Q: The target is an AAA family ATPase from Ignatzschineriaceae, possibly just one domain of it: MKIAIVGPSGVGKSTIAAALGSHYAIKAYEFDAIYWDLTQDNYVKNQEEVMSHQITLILKQNEWIMEGAYDRRMMAFFEASSVIFRVKTPYSRIVFRLVKRYLLAKLTKKKPIESWKNTIELLKFSKKFEARLDHFFEENPVFLNKLVVVADAAECIETIDNLDCCGL

The starting nanobody, numbered sequentially along its chain, is: QVQLQESGGGLVQPGGSLRLSCAASGDVSGIFNMGWYRQSPGKQRELVATILRGGETYHVYSVKGRFTISRENAKNAWYLQMNSLKPEDTGVYYCHAFYKGFRHSWGQGTQVTVSS

Computed backbone of the complex, before any changes:
Amino acid sequence: MKIAIVGPSGVGKSTIAAALGSHYAIKAYEFDAIYWDLTQDNYVKNQEEVMSHQITLILKQNEWIMEGAYDRRMMAFFEASSVIFRVKTPYSRIVFRLVKRYLLAKLTKKKPIESWKNTIELLKFSKKFEARLDHFFEENPVFLNKLVVVADAAECIETIDNLDCCGL
Amino acid sequence: QVQLQESGGGLVQPGGSLRLSCAASGDVSGIFNMGWYRQSPGKQRELVATILRGGETYHVYSVKGRFTISRENAKNAWYLQMNSLKPEDTGVYYCHAFYKGFRHSWGQGTQVTVSS
Repeated sequence: MKIAIVGPSGVGKSTIAAALGSHYAIKAYEFDAIYWDLTQDNYVKNQEEVMSHQITLILKQNEWIMEGAYDRRMMAFFEASSVIFRVKTPYSRIVFRLVKRYLLAKLTKKKPIESWKNTIELLKFSKKFEARLDHFFEENPVFLNKLVVVADAAECIETIDNLDCCGL
Repeated sequence: QVQLQESGGGLVQPGGSLRLSCAASGDVSGIFNMGWYRQSPGKQRELVATILRGGETYHVYSVKGRFTISRENAKNAWYLQMNSLKPEDTGVYYCHAFYKGFRHSWGQGTQVTVSS
């Protein structure tokens, strides 16, 4: 079972991916861990060759969950997936989660160190990403045939259980 | 399995209208996504419109404002209302379902011809 999860930052994708991974005993991955060089103290993008290699390694596995706030860069995971979950949640919840993440990062002094300006840019990116994702699916309509819109992990589990039932 | 049957195709003049119907039978309780595709002569099958489980609809740019997908869950049916038809809309129209078992079903196709 191969699951792609897409939506803006702060919509709850990581929580959903972790819950599905625990429930089905499937490895959950974050595309941010592929995109960013996590050995750096700030936001530094991985080399393209490094990203391609990591993507290839994950795609070779029989089962995976991949979540991310990316469109084109996640295309290989959309293609290989059995289902694509698009996560939608009220914008106020997105704002709350992003502000909470900023405060936790600042209080724990974990890297990367965030300025208030960087938090505002993340909020702007998150707001615009929904429009980008709409455009992406309109230009790549093949993915719509396995796209399911969800708000939380319970809706994902219900969908997967209905999709996986009986193999009729 | 899910079996799909299209109807409503035919010959129509430019500017005219048609309504395509798709009826689903078999194990229909597990249908998630419902759609319409078309294949023009010498081209690959392409999406025209789809309805997702939650009721969200998508239409490709070439048909926005002219075509409308709709569904009738009580009858396990979905429809494509095609208005302001153009010769470029000529092709075989297939209904599509995504359903439990991660399965996809297609209808046999219905011919739509837009010609004077």

A: All structures and binding outcomes here are computer predictions, not measurements.

Q: Is the Phe32Leu/Phe102Ala/Arg103Met candidate a better binder than the starting design?

A: Yes, it is predicted to be, and it carries forward. In CDR1, Leu32 only grazes the target's Val148 and Thr159. In CDR3, Ala102 keeps Phe102's contact with target Ser82 but gives up Met1 and Val83, while Met103 makes no lasting contact. The binder's Gly101 gains a backbone hydrogen bond to target Ile160. Removing bulk may let the loop settle closer, but no single substitution can take the credit.

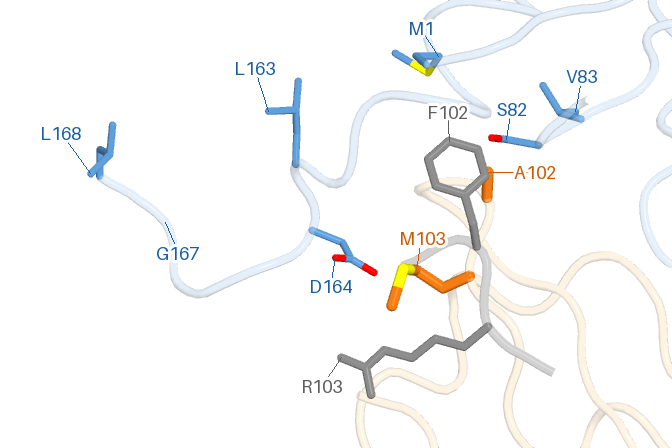
Phe102Ala/Arg103Met near target Met1, Ser82, Val83 and Leu168, with old side chains gray, new ones orange and target residues blue. Each close-up shows one of several predicted models, with close polar atoms joined by dashes; the text goes by what most predictions agree on, which may be fewer bonds.

Q: Should I expect Gly101Asn to boost binding?

A: No, expect a steep decline. Gly101 forms backbone hydrogen bonds with the target's Thr159 and Ile160, and with asparagine there is no reliable predicted complex. That close approach may need glycine's small size or flexibility.

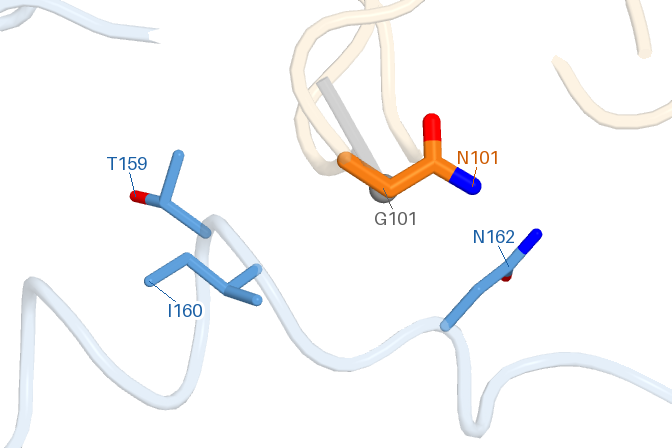
Gly101Asn, overlaid on the earlier pose, with target Thr159, Ile160 and Asn162.

Q: Is Leu52Tyr an improvement over the best design so far?

A: No, it is a large predicted step backward. Leu52 in CDR2 only brushes the target's Leu144 and Leu147, and the tyrosine version cannot be placed with confidence. The ring may not fit, though such light contacts explain little.

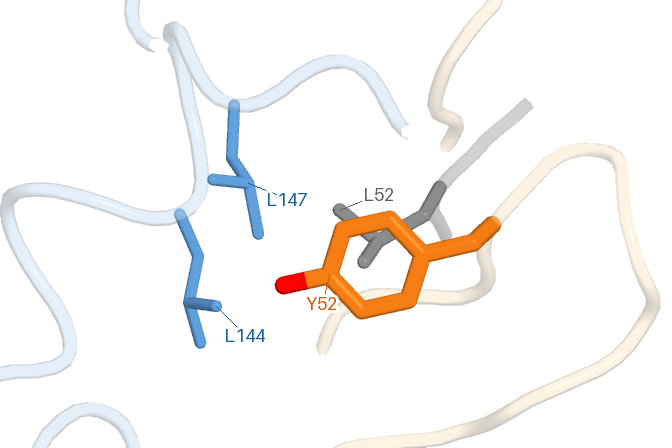
Leu52Tyr beside target Leu144 and Leu147.

Q: Does Asn33Ala make a better binder?

A: No, a far poorer one is predicted, with no dependable pose. Asn33 in CDR1 hydrogen-bonds to the target backbone at Leu144 and Leu147. Alanine's methyl group cannot do that, so an anchor is probably lost.

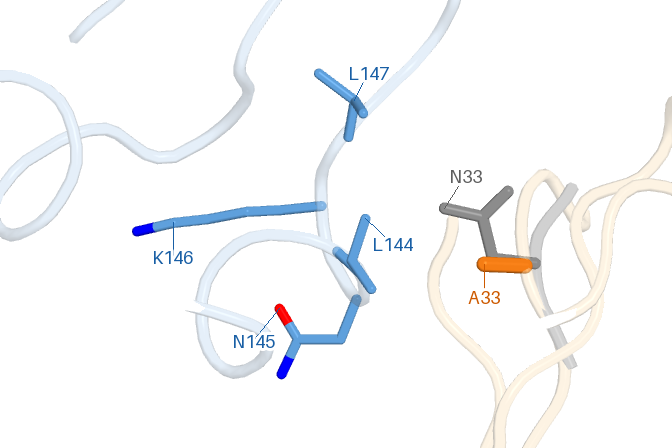
Asn33Ala, overlaid on the earlier pose, with target Leu144 through Leu147.

Q: Should I expect a boost from Ala102Leu?

A: Yes, a boost is predicted, and this becomes the best design so far. Alanine rests against the target's Ser82, whereas leucine reaches Met1, Val83 and Ile160, a hydrophobic patch that suits it. That seems to outweigh losing the bond from binder Gly101 to target Ile160. The binder's Lys100 also comes to lie against target Asn162.

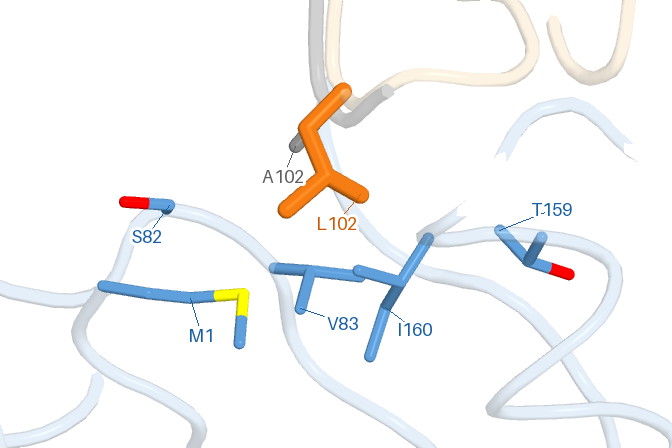
Ala102Leu among target Met1, Ser82, Val83 and Ile160.

Q: Is Phe98Trp an improvement?

A: No, it is modelled as a major setback. Tryptophan keeps this CDR3 residue's contacts with the target's Val83, Asn145 and Lys146 and adds Leu147 and Val148, while binder Lys100 gains a salt bridge to target Glu158. But the binder's His96 leaves target Asn145, and its Leu102 leaves Met1. The larger ring may displace its neighbors.

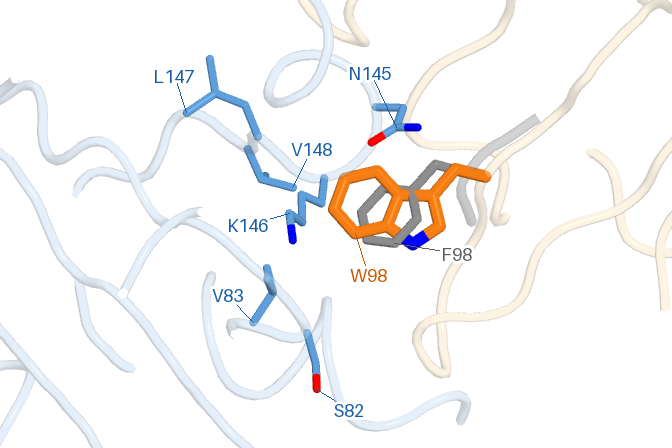
Phe98Trp with target Val83 and Asn145 through Val148.

Q: Is the Leu32Gln/Phe98Leu/Leu102Tyr candidate a better binder?

A: No, it is predicted to be much poorer, and its placement is uncertain. It removes the ring lying against the target's Val83, Asn145 and Lys146, puts a bulky, polar-tipped side chain at the Met1 patch, and makes position 32 polar beside target Val148. Any of these could be responsible.

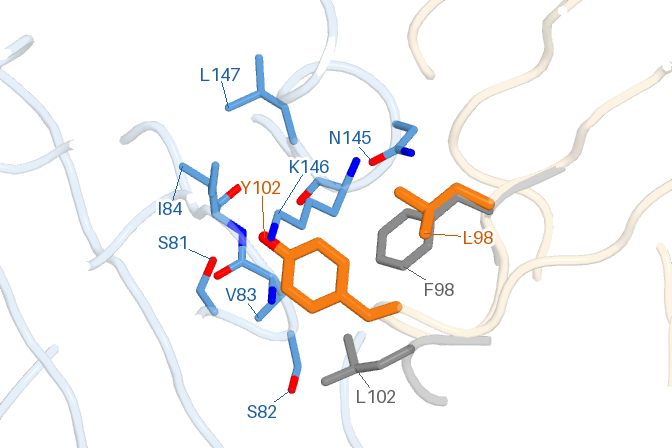
Phe98Leu/Leu102Tyr, overlaid on the earlier pose, near target Ser82, Val83, Asn145 and Lys146.

Q: Should I expect Tyr58Lys/His96Phe/Lys100Ala to help binding?

A: No, expect a sharp drop, with no trustworthy pose. Beforehand, Tyr58 in CDR2 lies against the target's Glu138 and Leu144, and His96 and Lys100 in CDR3 meet Asn145 and Asn162 respectively. Lysine could in principle pair with Glu138, but it lacks a flat face to cover Leu144. The individual effects cannot be separated.

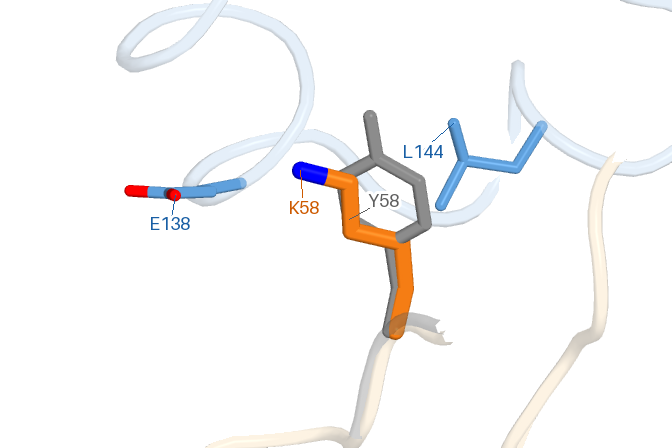
Tyr58Lys, overlaid on the earlier pose, with target Glu138 and Leu144.

Q: Does Asn33Ser/Leu52Gly/Tyr58Phe improve on the best design so far?

A: No, it falls far behind in the prediction and finds no convincing pose. Serine may be too short for Asn33's bonds to the target backbone, glycine removes the light touch on target Leu144 and Leu147, and phenylalanine drops a hydroxyl near target Glu138. The alanine result makes position 33 a suspect, without proving it.

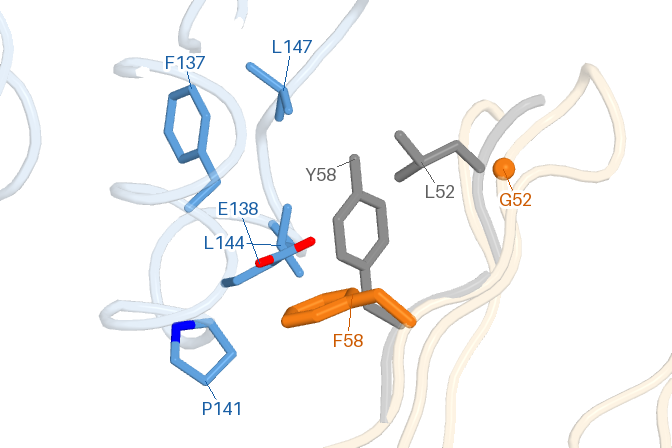
Leu52Gly/Tyr58Phe, overlaid on the earlier pose, with target Glu138, Leu144 and Leu147.

Q: Is Asp27Tyr/Asn33Arg a better binder?

A: No, it is predicted to be poorer. In CDR1, Tyr27 replaces a like-charge encounter with the target's Asp164 with direct contact. Arg33 keeps the bonds to the target backbone at Leu144 and Leu147 and presses against Leu144 and Asn145. However, the binder's framework Tyr37 loses its hydrogen bond to target Asn145, and Lys100 leaves target Asn162. Arginine may preserve the anchor while crowding its surroundings.

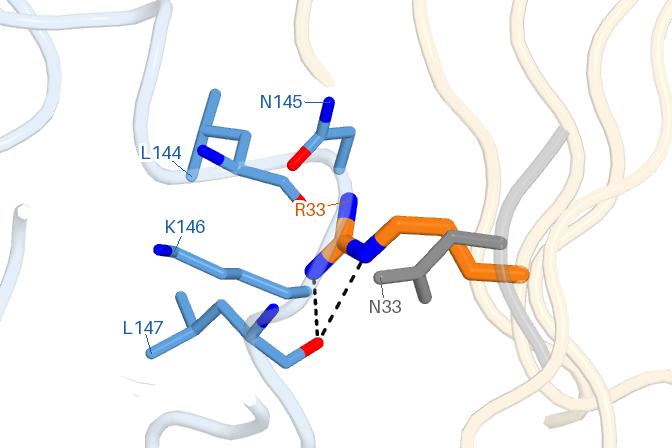
Asn33Arg with target Leu144 through Leu147.

Q: Should I expect Leu102Phe to boost binding?

A: No, expect a large decline. Phenylalanine touches the target's Met1, Val83 and Ile160 as leucine does, and Ser82 too, but binder Gly101 loses its backbone bond to target Thr159. Binder Tyr58 also trades contact with target Glu138 for a hydrogen bond to Arg86. The ring may prop the loop away, which would fit the earlier gain when it was removed.

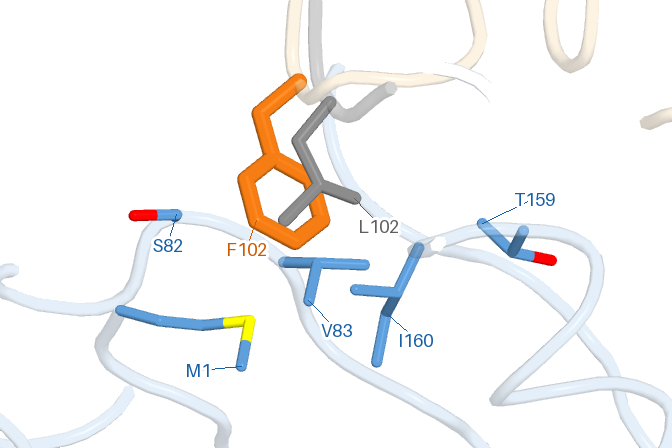
Leu102Phe among target Met1, Ser82, Val83, Thr159 and Ile160.

Q: Is Phe98Tyr/Lys100Asn an improvement?

A: No, it is a big step backward in the prediction. Tyr98 hydrogen-bonds to the backbone of target Ser82 and keeps Asn145 and Lys146, but exchanges Val83 for Val148. Asn100 meets target Asn162 as lysine does. Burying a hydroxyl or losing the charge might be costly, but the contacts do not explain so large a drop.

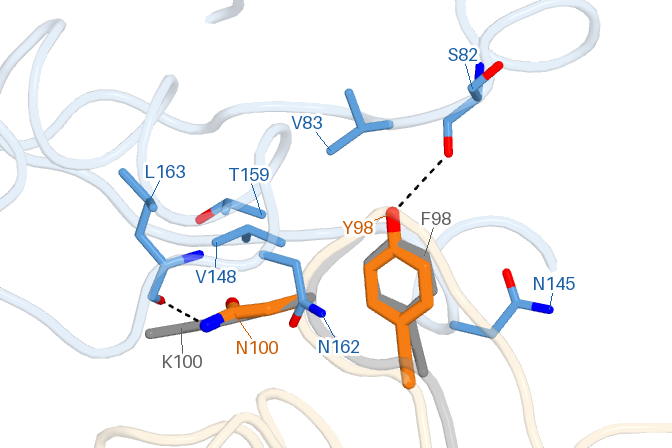
Phe98Tyr/Lys100Asn with target Ser82, Val83, Asn145, Val148 and Asn162.

Q: Is the Glu56Ser/Tyr58Trp candidate a better binder?

A: Yes, it is predicted to be better, and it becomes the best design so far. Position 56 in CDR2 has no stable target contact either way. Trp58 keeps tyrosine's contacts with the target's Glu138 and Leu144, extends over Pro141 and hydrogen-bonds to the Glu138 backbone. The binder's framework Lys64 also gains a salt bridge to Glu138. A broad ring with an NH donor plausibly suits this helical surface, though Glu56Ser may contribute too.

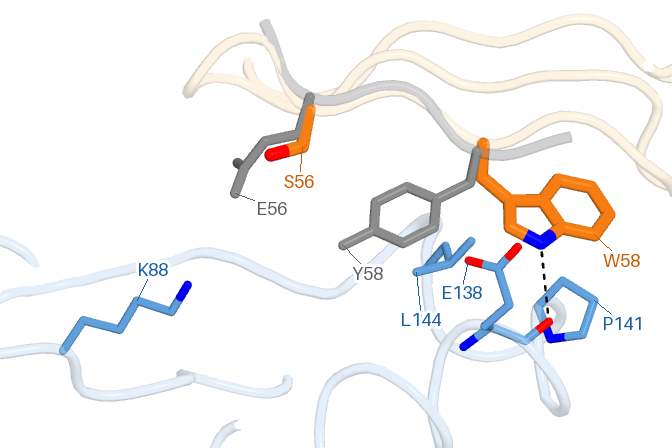
Glu56Ser/Tyr58Trp near target Lys88, Glu138, Pro141 and Leu144.

Q: Should I expect a boost from Asn33Ile/Leu52Phe?

A: No, expect a heavy loss, with no credible pose. Asn33 now bonds to the target backbone at Leu144, Asn145 and Leu147, which isoleucine's side chain cannot do. Phe52 also puts a ring beside target Leu144 and Leu147, where tyrosine fares badly. Either could be enough.

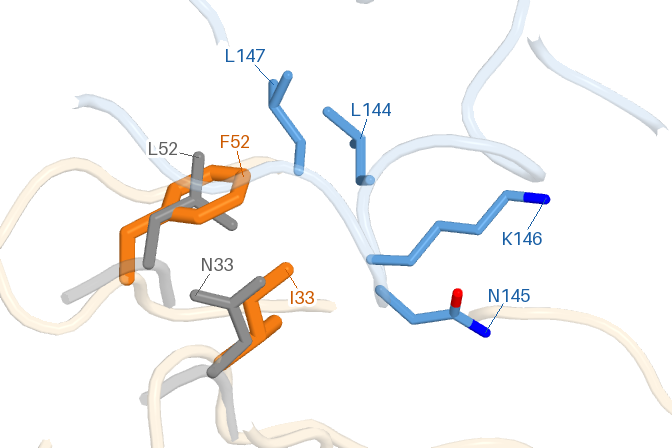
Asn33Ile/Leu52Phe, overlaid on the earlier pose, with target Leu144 through Leu147.

Q: Is Leu32Phe/Arg53Val an improvement?

A: No, it is computed to be far worse. Phe32 sits more firmly than leucine against the target's Val148 and Thr159, while Val53 in CDR2 loses arginine's glancing contacts with target Val148, Val149 and Thr159. Arginine's charge may matter near this acidic stretch, but the contacts leave the cause unclear.

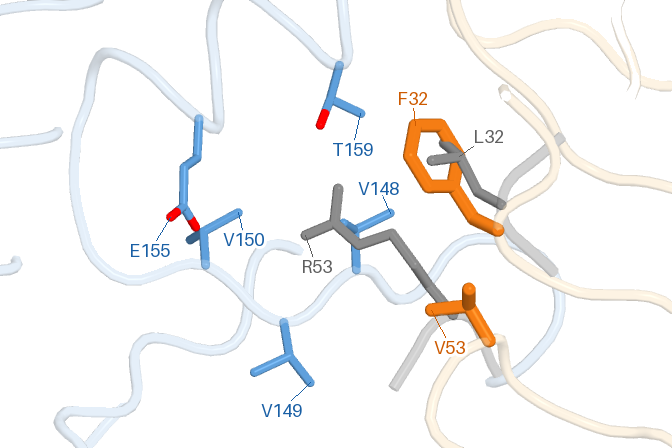
Leu32Phe/Arg53Val near target Val148, Val149, Glu155 and Thr159.

Q: Does Phe98Gln give a better binder than the best design so far?

A: No, a much poorer one is predicted, with no reliable placement. Phe98 nestles among the target's Val83, Asn145, Lys146 and Val148. A flexible, polar glutamine probably cannot replace a flat hydrophobic ring there.

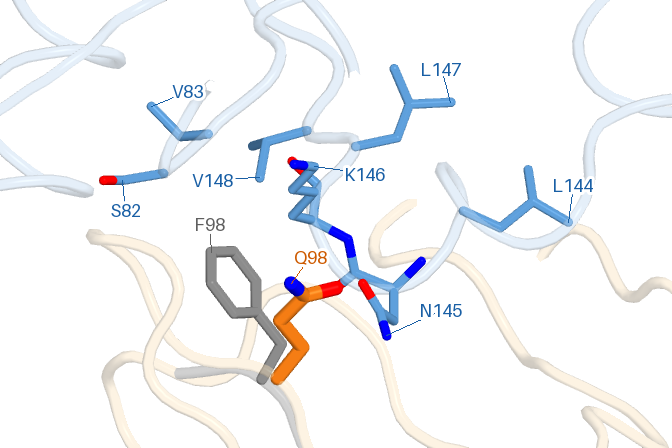
Phe98Gln, overlaid on the earlier pose, with target Val83, Asn145, Lys146 and Val148.

Q: Should I expect Phe98Asp/Lys100Ser to boost binding?

A: No, expect a severe decline, again without a dependable pose. Aspartate would bring a charge next to the target's Val83 and Val148, and serine cannot keep the salt bridge Lys100 now makes with target Glu158. Both plausibly hurt.

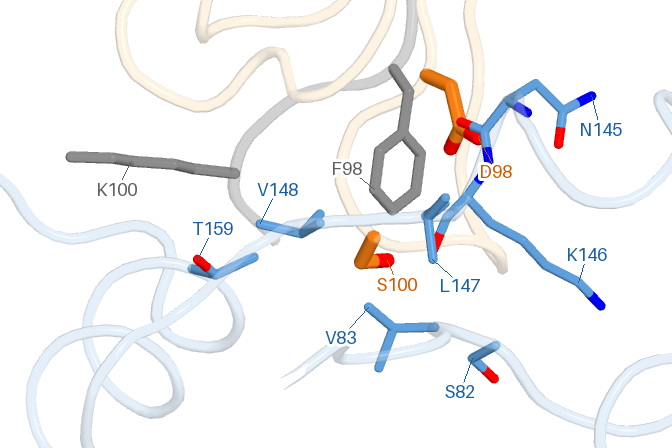
Phe98Asp/Lys100Ser, overlaid on the earlier pose, with target Val83, Lys146, Val148 and Thr159.

Q: Which design is best overall?

A: The one carrying Phe32Leu/Glu56Ser/Tyr58Trp/Phe102Leu/Arg103Met relative to the start. It is predicted to bind far better than the starting design, with a confidently modelled interface.

Its sequence is: QVQLQESGGGLVQPGGSLRLSCAASGDVSGILNMGWYRQSPGKQRELVATILRGGSTWHVYSVKGRFTISRENAKNAWYLQMNSLKPEDTGVYYCHAFYKGLMHSWGQGTQVTVSS

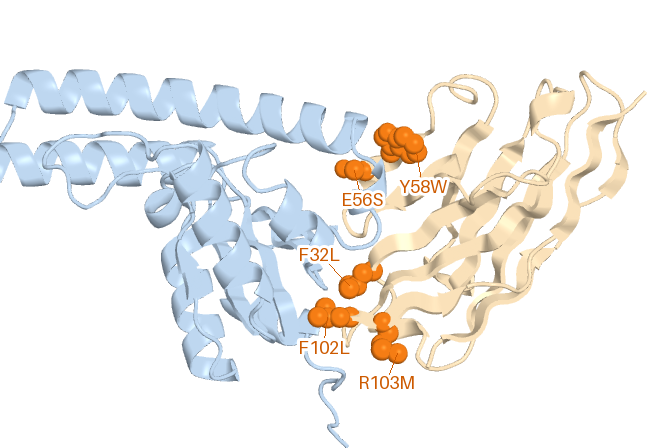
The final complex, with the target pale blue, the binder pale orange and the side chains that differ from the start as orange spheres.

Q: What does this target want from a binder?

A: The predictions favor a close fit around the target's Leu144 to Val148. On the binder, that means Asn33 bonding to the backbone and Phe98 lying between Val83 and Val148, supported by Tyr37 and His96 at target Asn145. On one side, they favor the broad ring of Trp58 over the target's Glu138, Pro141 and Leu144, with binder Leu47 and Thr50 alongside and Lys64 pairing with Glu138. On the other, they favor Gly101 against the backbone of target Thr159 and a medium aliphatic side chain, Leu102, on the Met1, Val83 and Ile160 patch. Binder Lys100 pairs with target Glu158, though its value is never isolated.

They disfavor replacing the binder's Asn33 or Gly101, putting rings at 52 or 102, and making 98 larger or more polar. Extra contacts alone are a poor guide, since several bulkier side chains touch more of the target yet are predicted to bind worse.